# Side-chain substitutions in a minibinder against a VapC family toxin

A tyrosine on a helix of the target lay where two helices of the binder met its surface, and it was touched by both. The target was a type II toxin-antitoxin system VapC family toxin from a Candidatus Woesearchaeota archaeon, and the design was a minibinder of 66 residues.

Target sequence: MNRYVIDAYAWIEYFDGTVSGKKAKEIIEDPQQEIHTQVITLSELASHFRRRGIPFDEAKKIIFSLSSIYPCTPEFAEGAGTFYADIKKERKHMSLADVFVLFTARQIQGKVITGDEDFRGLREVVMIK

Starting binder: MKKNLTAEEIREILAEALADEDGELYDKLVWIKENHPDFLKDKADRALYLRAMFQAVKAAAERKKQ

Predicted structure:
Amino acid sequence: MNRYVIDAYAWIEYFDGTVSGKKAKEIIEDPQQEIHTQVITLSELASHFRRRGIPFDEAKKIIFSLSSIYPCTPEFAEGAGTFYADIKKERKHMSLADVFVLFTARQIQGKVITGDEDFRGLREVVMIK
Amino acid sequence: MKKNLTAEEIREILAEALADEDGELYDKLVWIKENHPDFLKDKADRALYLRAMFQAVKAAAERKKQ
Repeated sequence: MNRYVIDAYAWIEYFDGTVSGKKAKEIIEDPQQEIHTQVITLSELASHFRRRGIPFDEAKKIIFSLSSIYPCTPEFAEGAGTFYADIKKERKHMSLADVFVLFTARQIQGKVITGDEDFRGLREVVMIK
Repeated sequence: MKKNLTAEEIREILAEALADEDGELYDKLVWIKENHPDFLKDKADRALYLRAMFQAVKAAAERKKQ
């Protein structure tokens, strides 16, 4: 059993049926794997679906069925914020949402599934692109 | 699947998959996007594709709950 955090990029590719989405599917749908979605990722996805004019409710139900939602407690938010300050020294383009996802992977001793180039080269990351 | 599918043949494949559960539907949708991207130029065909995609991922979510 491995632990994974699926970011907004990977979820979008999954729902779009791209080649990268197929790679994400192999992890997302594996019943032997522990799959997490950061709560902030739901905000990113809701925004993405809204901009495309596609209803989010059904996609949200699917995400809740295929993964566990990882909460943002006050303790998590403080730790992630501290980590954000450190990681920005080396990776100036990482957003706070990206850092929440990466910090979650560290908390669960798992890896991020993403195709976002801002993550490339980090040991806690599996690139699907 | 054959690389020389017409739009009508793709519509039939998707209609059959929507009518009867098809465990390979997601992979077919990926293949259609890769090999027949012009199928998605038509609004009605995009809507059909989207319905098929949601059926495929819902089926996967139900299987994982078991």

That tyrosine, target Tyr14, joined two patches. Binder helix 2 covered the stretch from there to target Lys25, including a short loop, while helix 4 lay across a largely nonpolar surface that included target Phe15, Ile62 and Leu66. Every substitution was made in the binder and judged against the current lead, initially the starting design. Each outcome, like each structure, reflected a computed view of the interface rather than a laboratory measurement.

## The contact faces of helices 2 and 4

In trial 1, phenylalanine in place of Tyr26 gave a far weaker predicted binder than the current lead. The tyrosine had hydrogen-bonded to the backbone of target Tyr14 and Gly21 and rested against both, as well as Lys22 and Lys25. The variant could not be placed reliably on the target. Phenylalanine keeps the ring but lacks the hydroxyl, suggesting that those bonds helped to locate helix 2.

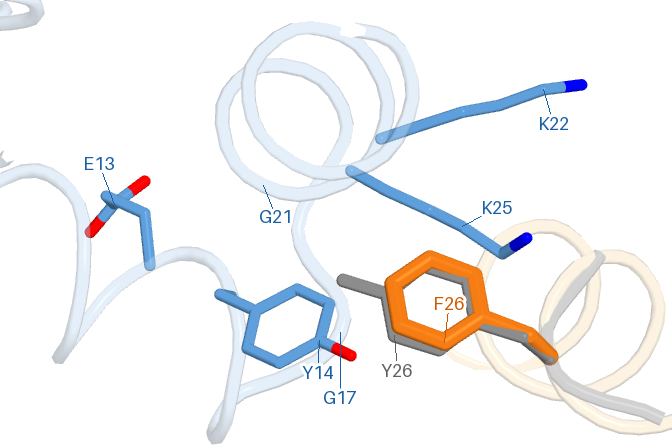
Phenylalanine (orange) in place of binder Tyr26 (gray), with target Glu13, Tyr14, Gly17, Gly21, Lys22 and Lys25 in blue. These views use one predicted model apiece and draw its polar contacts as dashes; only those that persist from model to model count as bonds in the text.

For the binder carrying leucine in place of Lys65, in trial 2, predicted association was strongly disfavored. The lysine had only grazed target Ser65, yet the variant had no dependable binding arrangement. So slight a contact did not explain the loss.

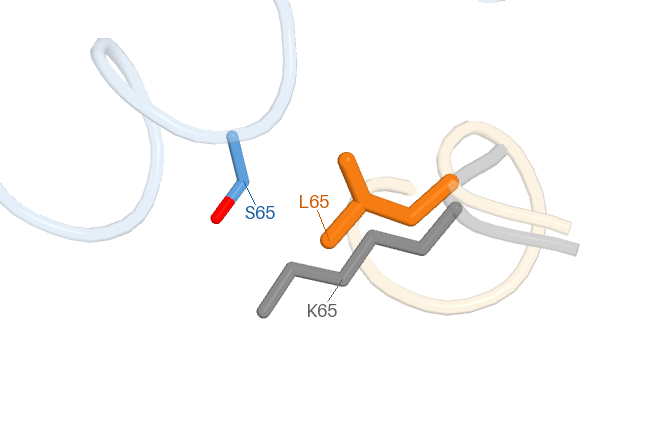
Leucine in place of binder Lys65 beside target Ser65, with the variant laid onto the earlier design's pose.

The trial 3 variant, with methionine in place of Val30 and leucine in place of Ala60, showed much poorer predicted binding. Val30 had fitted against target Gly17, Val19 and Lys22, and Ala60 against target Glu29. With both enlarged, the binder's position became uncertain. Crowding was a plausible cause, although neither substitution could be blamed individually.

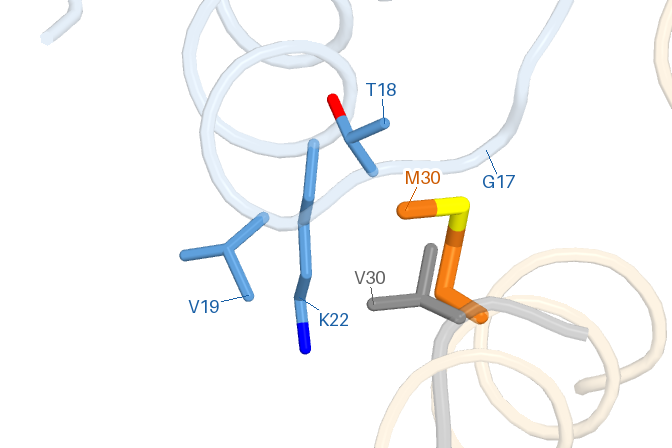
Methionine in place of binder Val30, laid onto the earlier design's pose, with target Gly17, Thr18, Val19 and Lys22.

In trial 4, the sequence containing methionine in place of Leu50 was predicted to bind more tightly, and it became the current lead. Leucine had leaned on target Ile54, whereas methionine lightly touched target Phe15. A flexible, unbranched nonpolar chain may have suited this edge of the patch, though the contacts alone did not account for the gain.

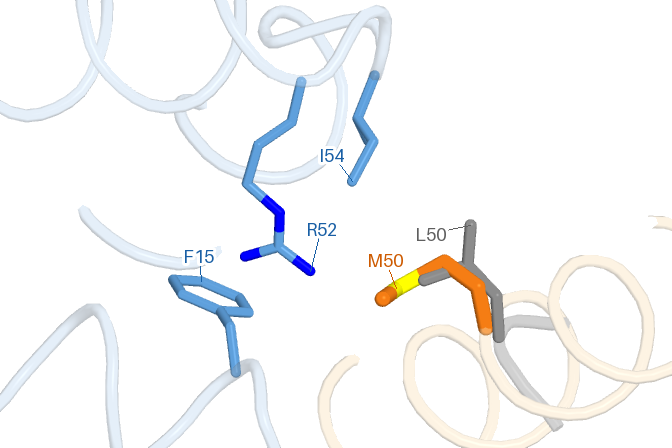
Methionine in place of binder Leu50, with target Phe15, Arg52 and Ile54.

Trial 5 set threonine in place of Lys65 against the current lead, and the two were predicted to bind about equally. Threonine settled against target Ser65, which lysine had only brushed, but the closer contact brought no advantage and was not kept. Given the earlier leucine result, this position may have preferred a polar side chain without needing a charge.

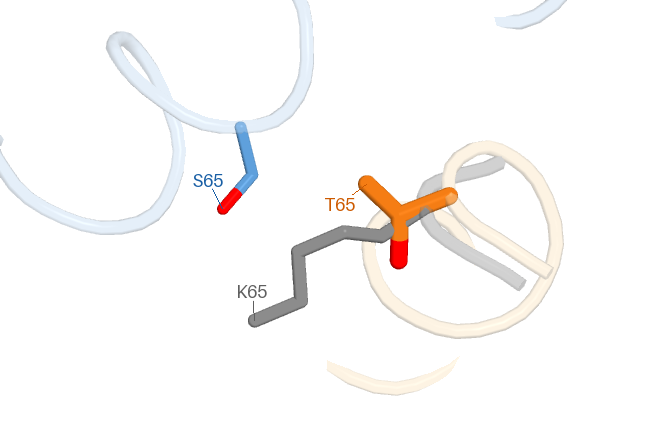
Threonine in place of binder Lys65, beside target Ser65.

## Helix 3 and the body of helix 4

Predicted affinity in trial 6, with glutamate in place of Lys41 and valine in place of Leu48, stood below that of the current lead. Neither position held a steady target contact before or after, although binder Lys33 gained one with target Gly17. The charge reversal or valine's lower helix propensity might have unsettled the binder, but the two were not tested separately.

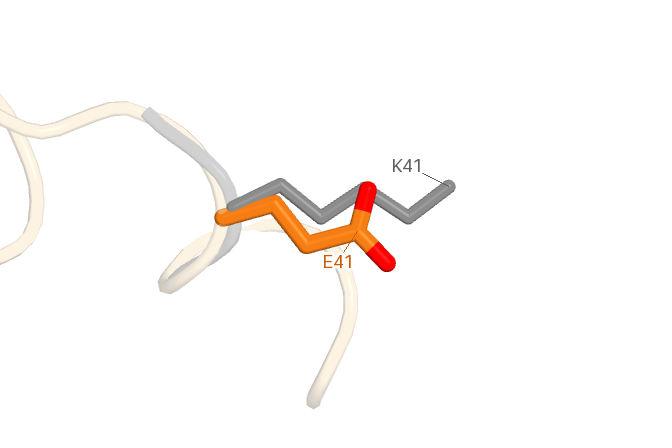
Glutamate in place of binder Lys41, with no target residue close enough to be drawn.

In trial 7, tyrosine in place of Met53 and glutamate in place of Lys58 made a far weaker predicted binder. Met53 had lain against target Phe15, and binder Lys58 had skimmed target Glu58 and Ile62. No trustworthy arrangement emerged for the variant. The rigid ring may have crowded Phe15, or the new carboxylate may have been repelled by the target's glutamate.

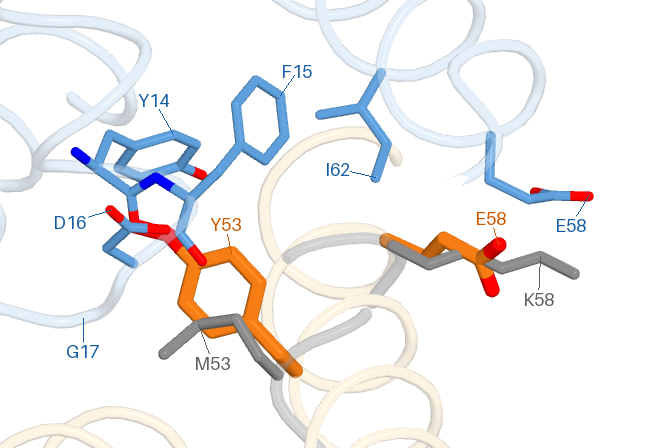
Tyrosine in place of binder Met53 and glutamate in place of binder Lys58, with target residues including Phe15, Glu58 and Ile62.

## Helix 2 along the target loop

With methionine in place of Leu29, in trial 8, predicted association was disfavored relative to the current lead. Both side chains made only glancing contact with target Gly17, and binder Val30 gained a contact with target Thr18. These small changes left the decline unexplained.

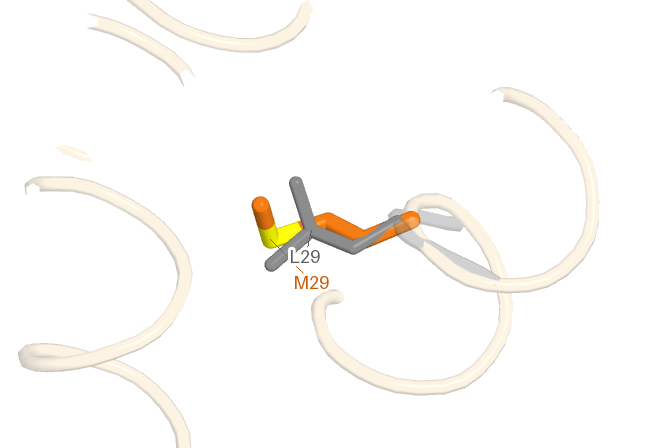
Methionine in place of binder Leu29, with no target residue near enough to be shown.

The trial 9 variant, carrying histidine in place of Asp27 and phenylalanine in place of Leu29, showed much poorer computed binding. Asp27 had formed a salt bridge with target Lys22, and Leu29 had just reached target Gly17. Neither replacement engaged the target steadily, and the binder sat differently. Loss of the charge pair, the bulk of the ring, or both could have moved it.

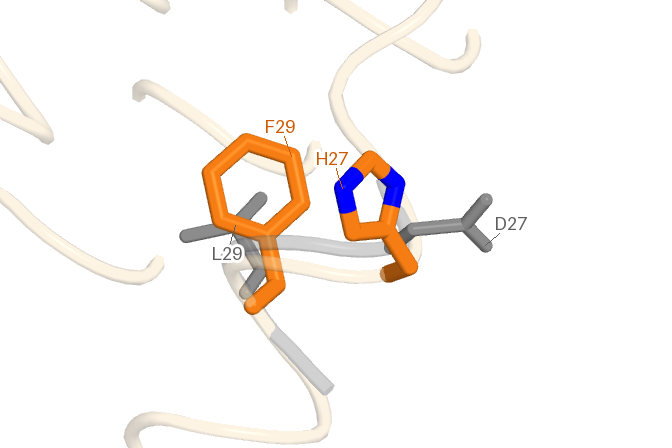
Histidine in place of binder Asp27 and phenylalanine in place of Leu29, with the old binder laid onto the new pose and no target residue close enough to draw.

In trial 10, the sequence containing phenylalanine in place of Tyr26, now alongside Met50, was predicted to bind more loosely. The ring lay against target Tyr14, Gly21, Lys22 and Lys25, but the hydrogen bonds to the backbone of Tyr14 and Gly21 were gone. The loss was smaller than in trial 1 and easier to interpret, since the surviving ring contacts pointed to the missing hydroxyl as the cause.

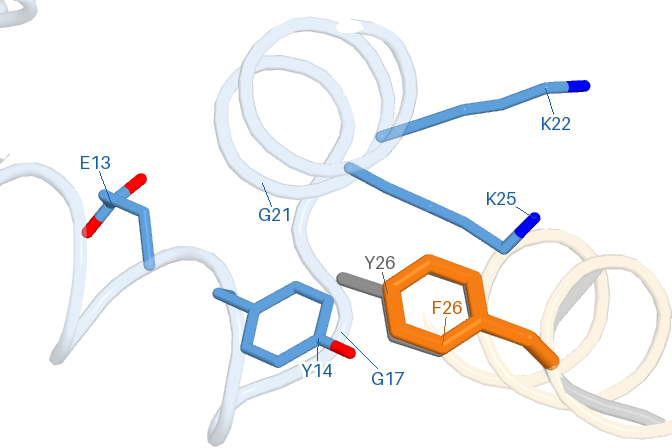
Phenylalanine in place of binder Tyr26, with target residues including Tyr14, Gly21, Lys22 and Lys25.

Modelled affinity in trial 11, with tyrosine in place of Lys33 and isoleucine in place of Ala61, fell far below that of the current lead. Lys33 had hydrogen-bonded to the backbone of target Asp16 and run alongside Thr18, while Ala61 had sat against target Leu66. The variant's placement was unreliable. Either a lost hydrogen bond or added bulk against Leu66 might have been responsible.

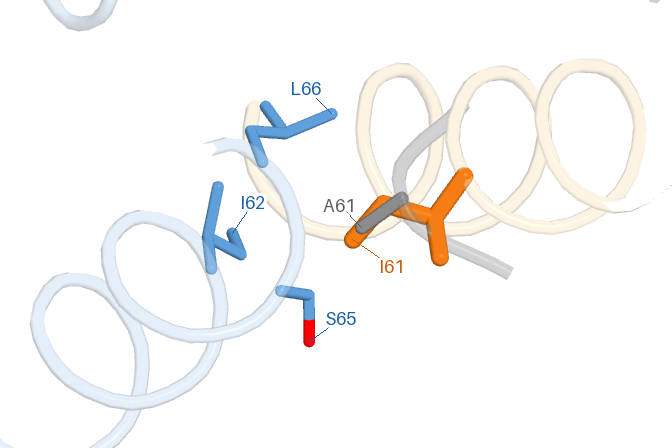
Isoleucine in place of binder Ala61, with target Ile62, Ser65 and Leu66.

In trial 12, aspartate in place of Lys33 produced a far weaker predicted binder. The contacts with target Asp16 and Thr18 gave way to an ill-defined complex. Aspartate is short and cannot replace lysine as a donor to a backbone carbonyl, and its charge probably suited the neighborhood of Asp16 poorly.

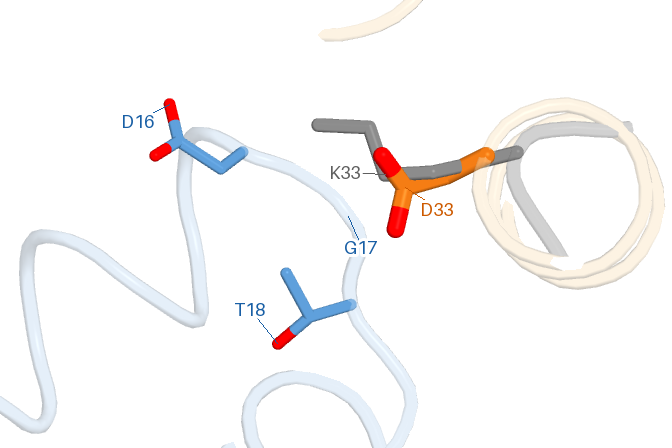
Aspartate in place of binder Lys33, with target Asp16, Gly17 and Thr18.

## The start of helix 4 and neighboring helix 3

For the binder carrying asparagine in place of Tyr49, in trial 13, computed association was strongly disfavored. Tyrosine had grazed target Asp16 and Gly17, whereas asparagine made no lasting contact. Binder Val30 also lost its contact with target Lys22, and binder Lys33 its bond to the Asp16 backbone. The large ring may therefore have braced helix 2 in its binding position.

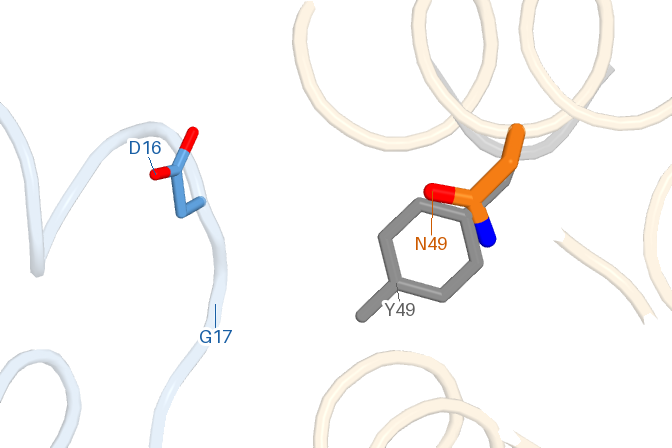
Asparagine in place of binder Tyr49, with target Asp16 and Gly17.

The trial 14 variant, with serine in place of Met50, showed much poorer predicted binding. The light touch on target Phe15 vanished, binder Lys33 and Met53 came against target Gly17, and binder Asp27 approached the similarly charged target Glu26. The order of methionine, leucine and serine suggested that position 50 needed nonpolar bulk, without which the interface shifted.

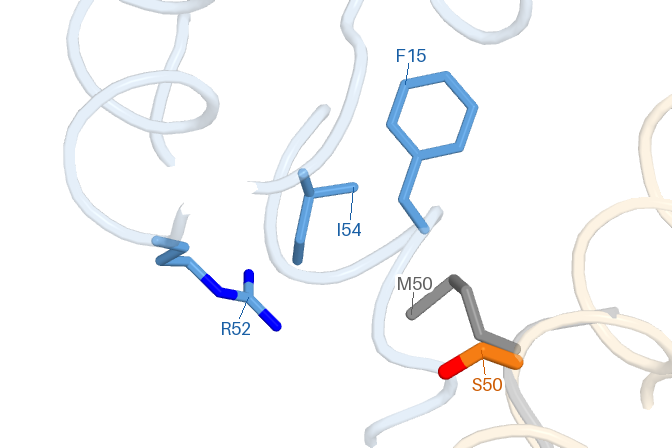
Serine in place of binder Met50, with target Phe15, Arg52 and Ile54.

In trial 15, the sequence containing asparagine in place of Asp45 was predicted to bind more tightly and became the current lead, retaining Met50. Neither residue touched the target consistently, so the contacts offered no explanation. Removing a negative charge may have acted indirectly.

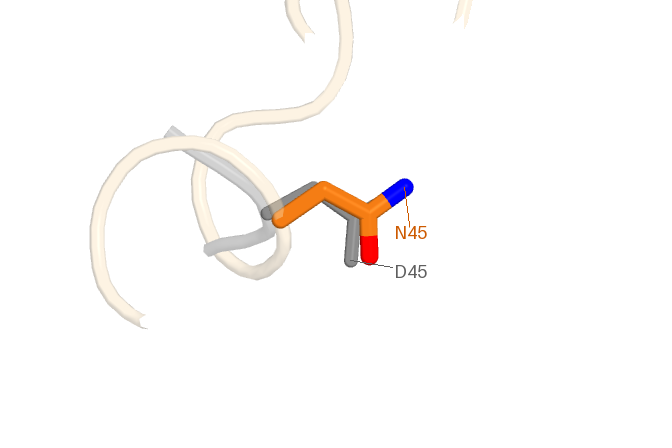
Asparagine in place of binder Asp45, with no target residue close enough to be drawn.

Trial 16 compared glutamate in place of Asp38 with the current lead, and predicted binding was about the same. The substitution preserved the charge at a helix 3 position that lacked steady target contact in either form. Aspartate was retained.

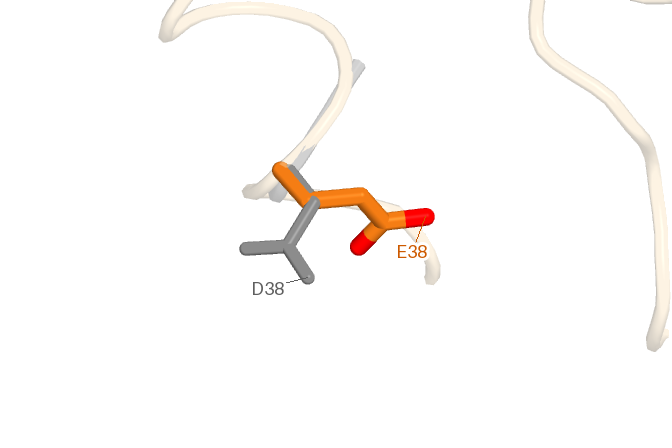
Glutamate in place of binder Asp38, with no target residue near enough to be shown.

## The C-terminal half of helix 4

Predicted affinity in trial 17, with leucine in place of Val57 and lysine in place of Glu62, stood above that of the current lead, and both substitutions were carried forward. Leucine met target Tyr14, Phe15 and Ile62, as valine had, while binder position 62 still had no steady partner. Binder Lys65 settled against target Ser65, and binder Phe54 lost its contact with target Phe15. Leucine may have filled the nonpolar patch better or favored the helix, but the charge reversal could equally have contributed.

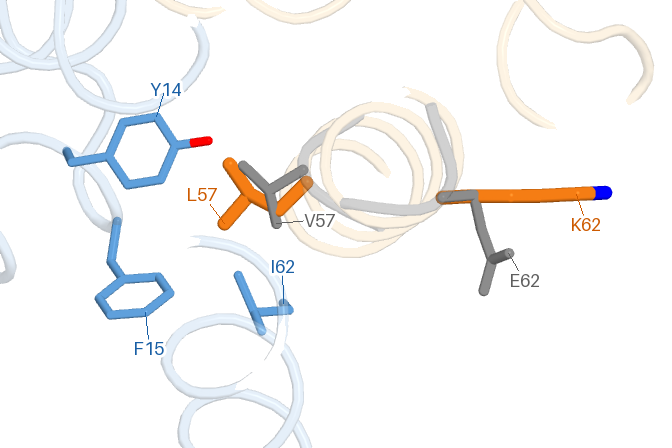
Leucine in place of binder Val57 and lysine in place of binder Glu62, with target Tyr14, Phe15 and Ile62.

In trial 18, arginine in place of Lys64 gave a predicted binder about as effective as the current lead, and lysine was kept. Lysine had hydrogen-bonded to the backbone of target Ile28 and Leu66, whereas arginine reached that of Asp30, Gln33 and Leu66. Both rested on Leu66. Either long, positive donor apparently suited these backbone groups.

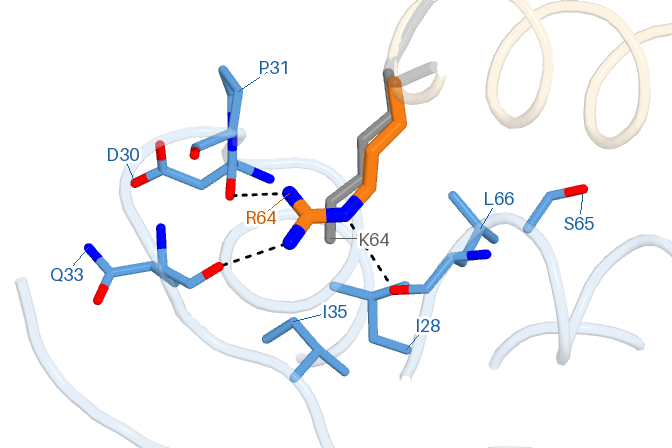
Arginine in place of binder Lys64, with target residues including Ile28, Asp30, Gln33 and Leu66.

## The interface as a whole

The best design came from trial 17 and combined Asn45, Met50, Leu57 and Lys62. Its predicted binding was far better than that of the starting design, and its interface was modelled with confidence.

Final binder: MKKNLTAEEIREILAEALADEDGELYDKLVWIKENHPDFLKDKANRALYMRAMFQALKAAAKRKKQ

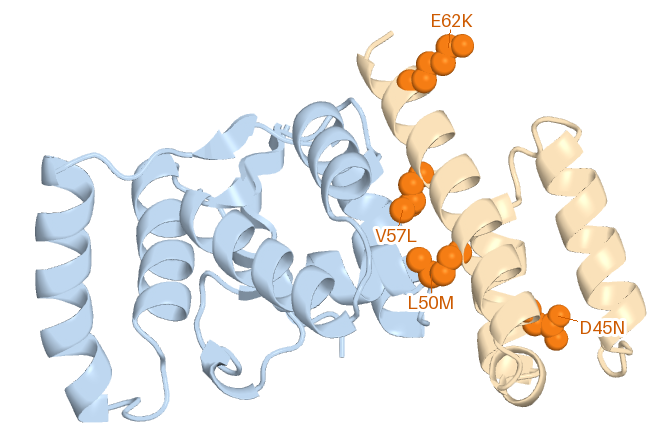
The final complex, with the target pale blue, the binder pale orange and the side chains that differ from the start as orange spheres.

On binder helix 2, the predictions favored hydrogen-bond donors that reached the target backbone: tyrosine at 26 for Tyr14 and Gly21, and lysine at 33 for Asp16, with a compact valine at 30 between them. On helix 4, they favored a nonpolar face, with methionine at 50, Leu57 against target Tyr14, Phe15 and Ile62, and the never-varied Phe54 against target Glu58, Ala59 and Ile62. Binder Lys58 supplied a salt bridge to target Glu58, and lysine or arginine served at 64. At the margins, the preferred residues were leucine at 29, asparagine at 45, tyrosine at 49 and a polar one at 65.

The predictions argued against removing the hydroxyl at binder position 26, placing aspartate at 33, using small polar residues at 49 or 50, and putting leucine at 65. Added bulk at 30, 53, 60 or 61, histidine at 27 and glutamate at 58 also appeared in designs with much weaker predicted binding, but only in paired substitutions, so the case against each remained tentative.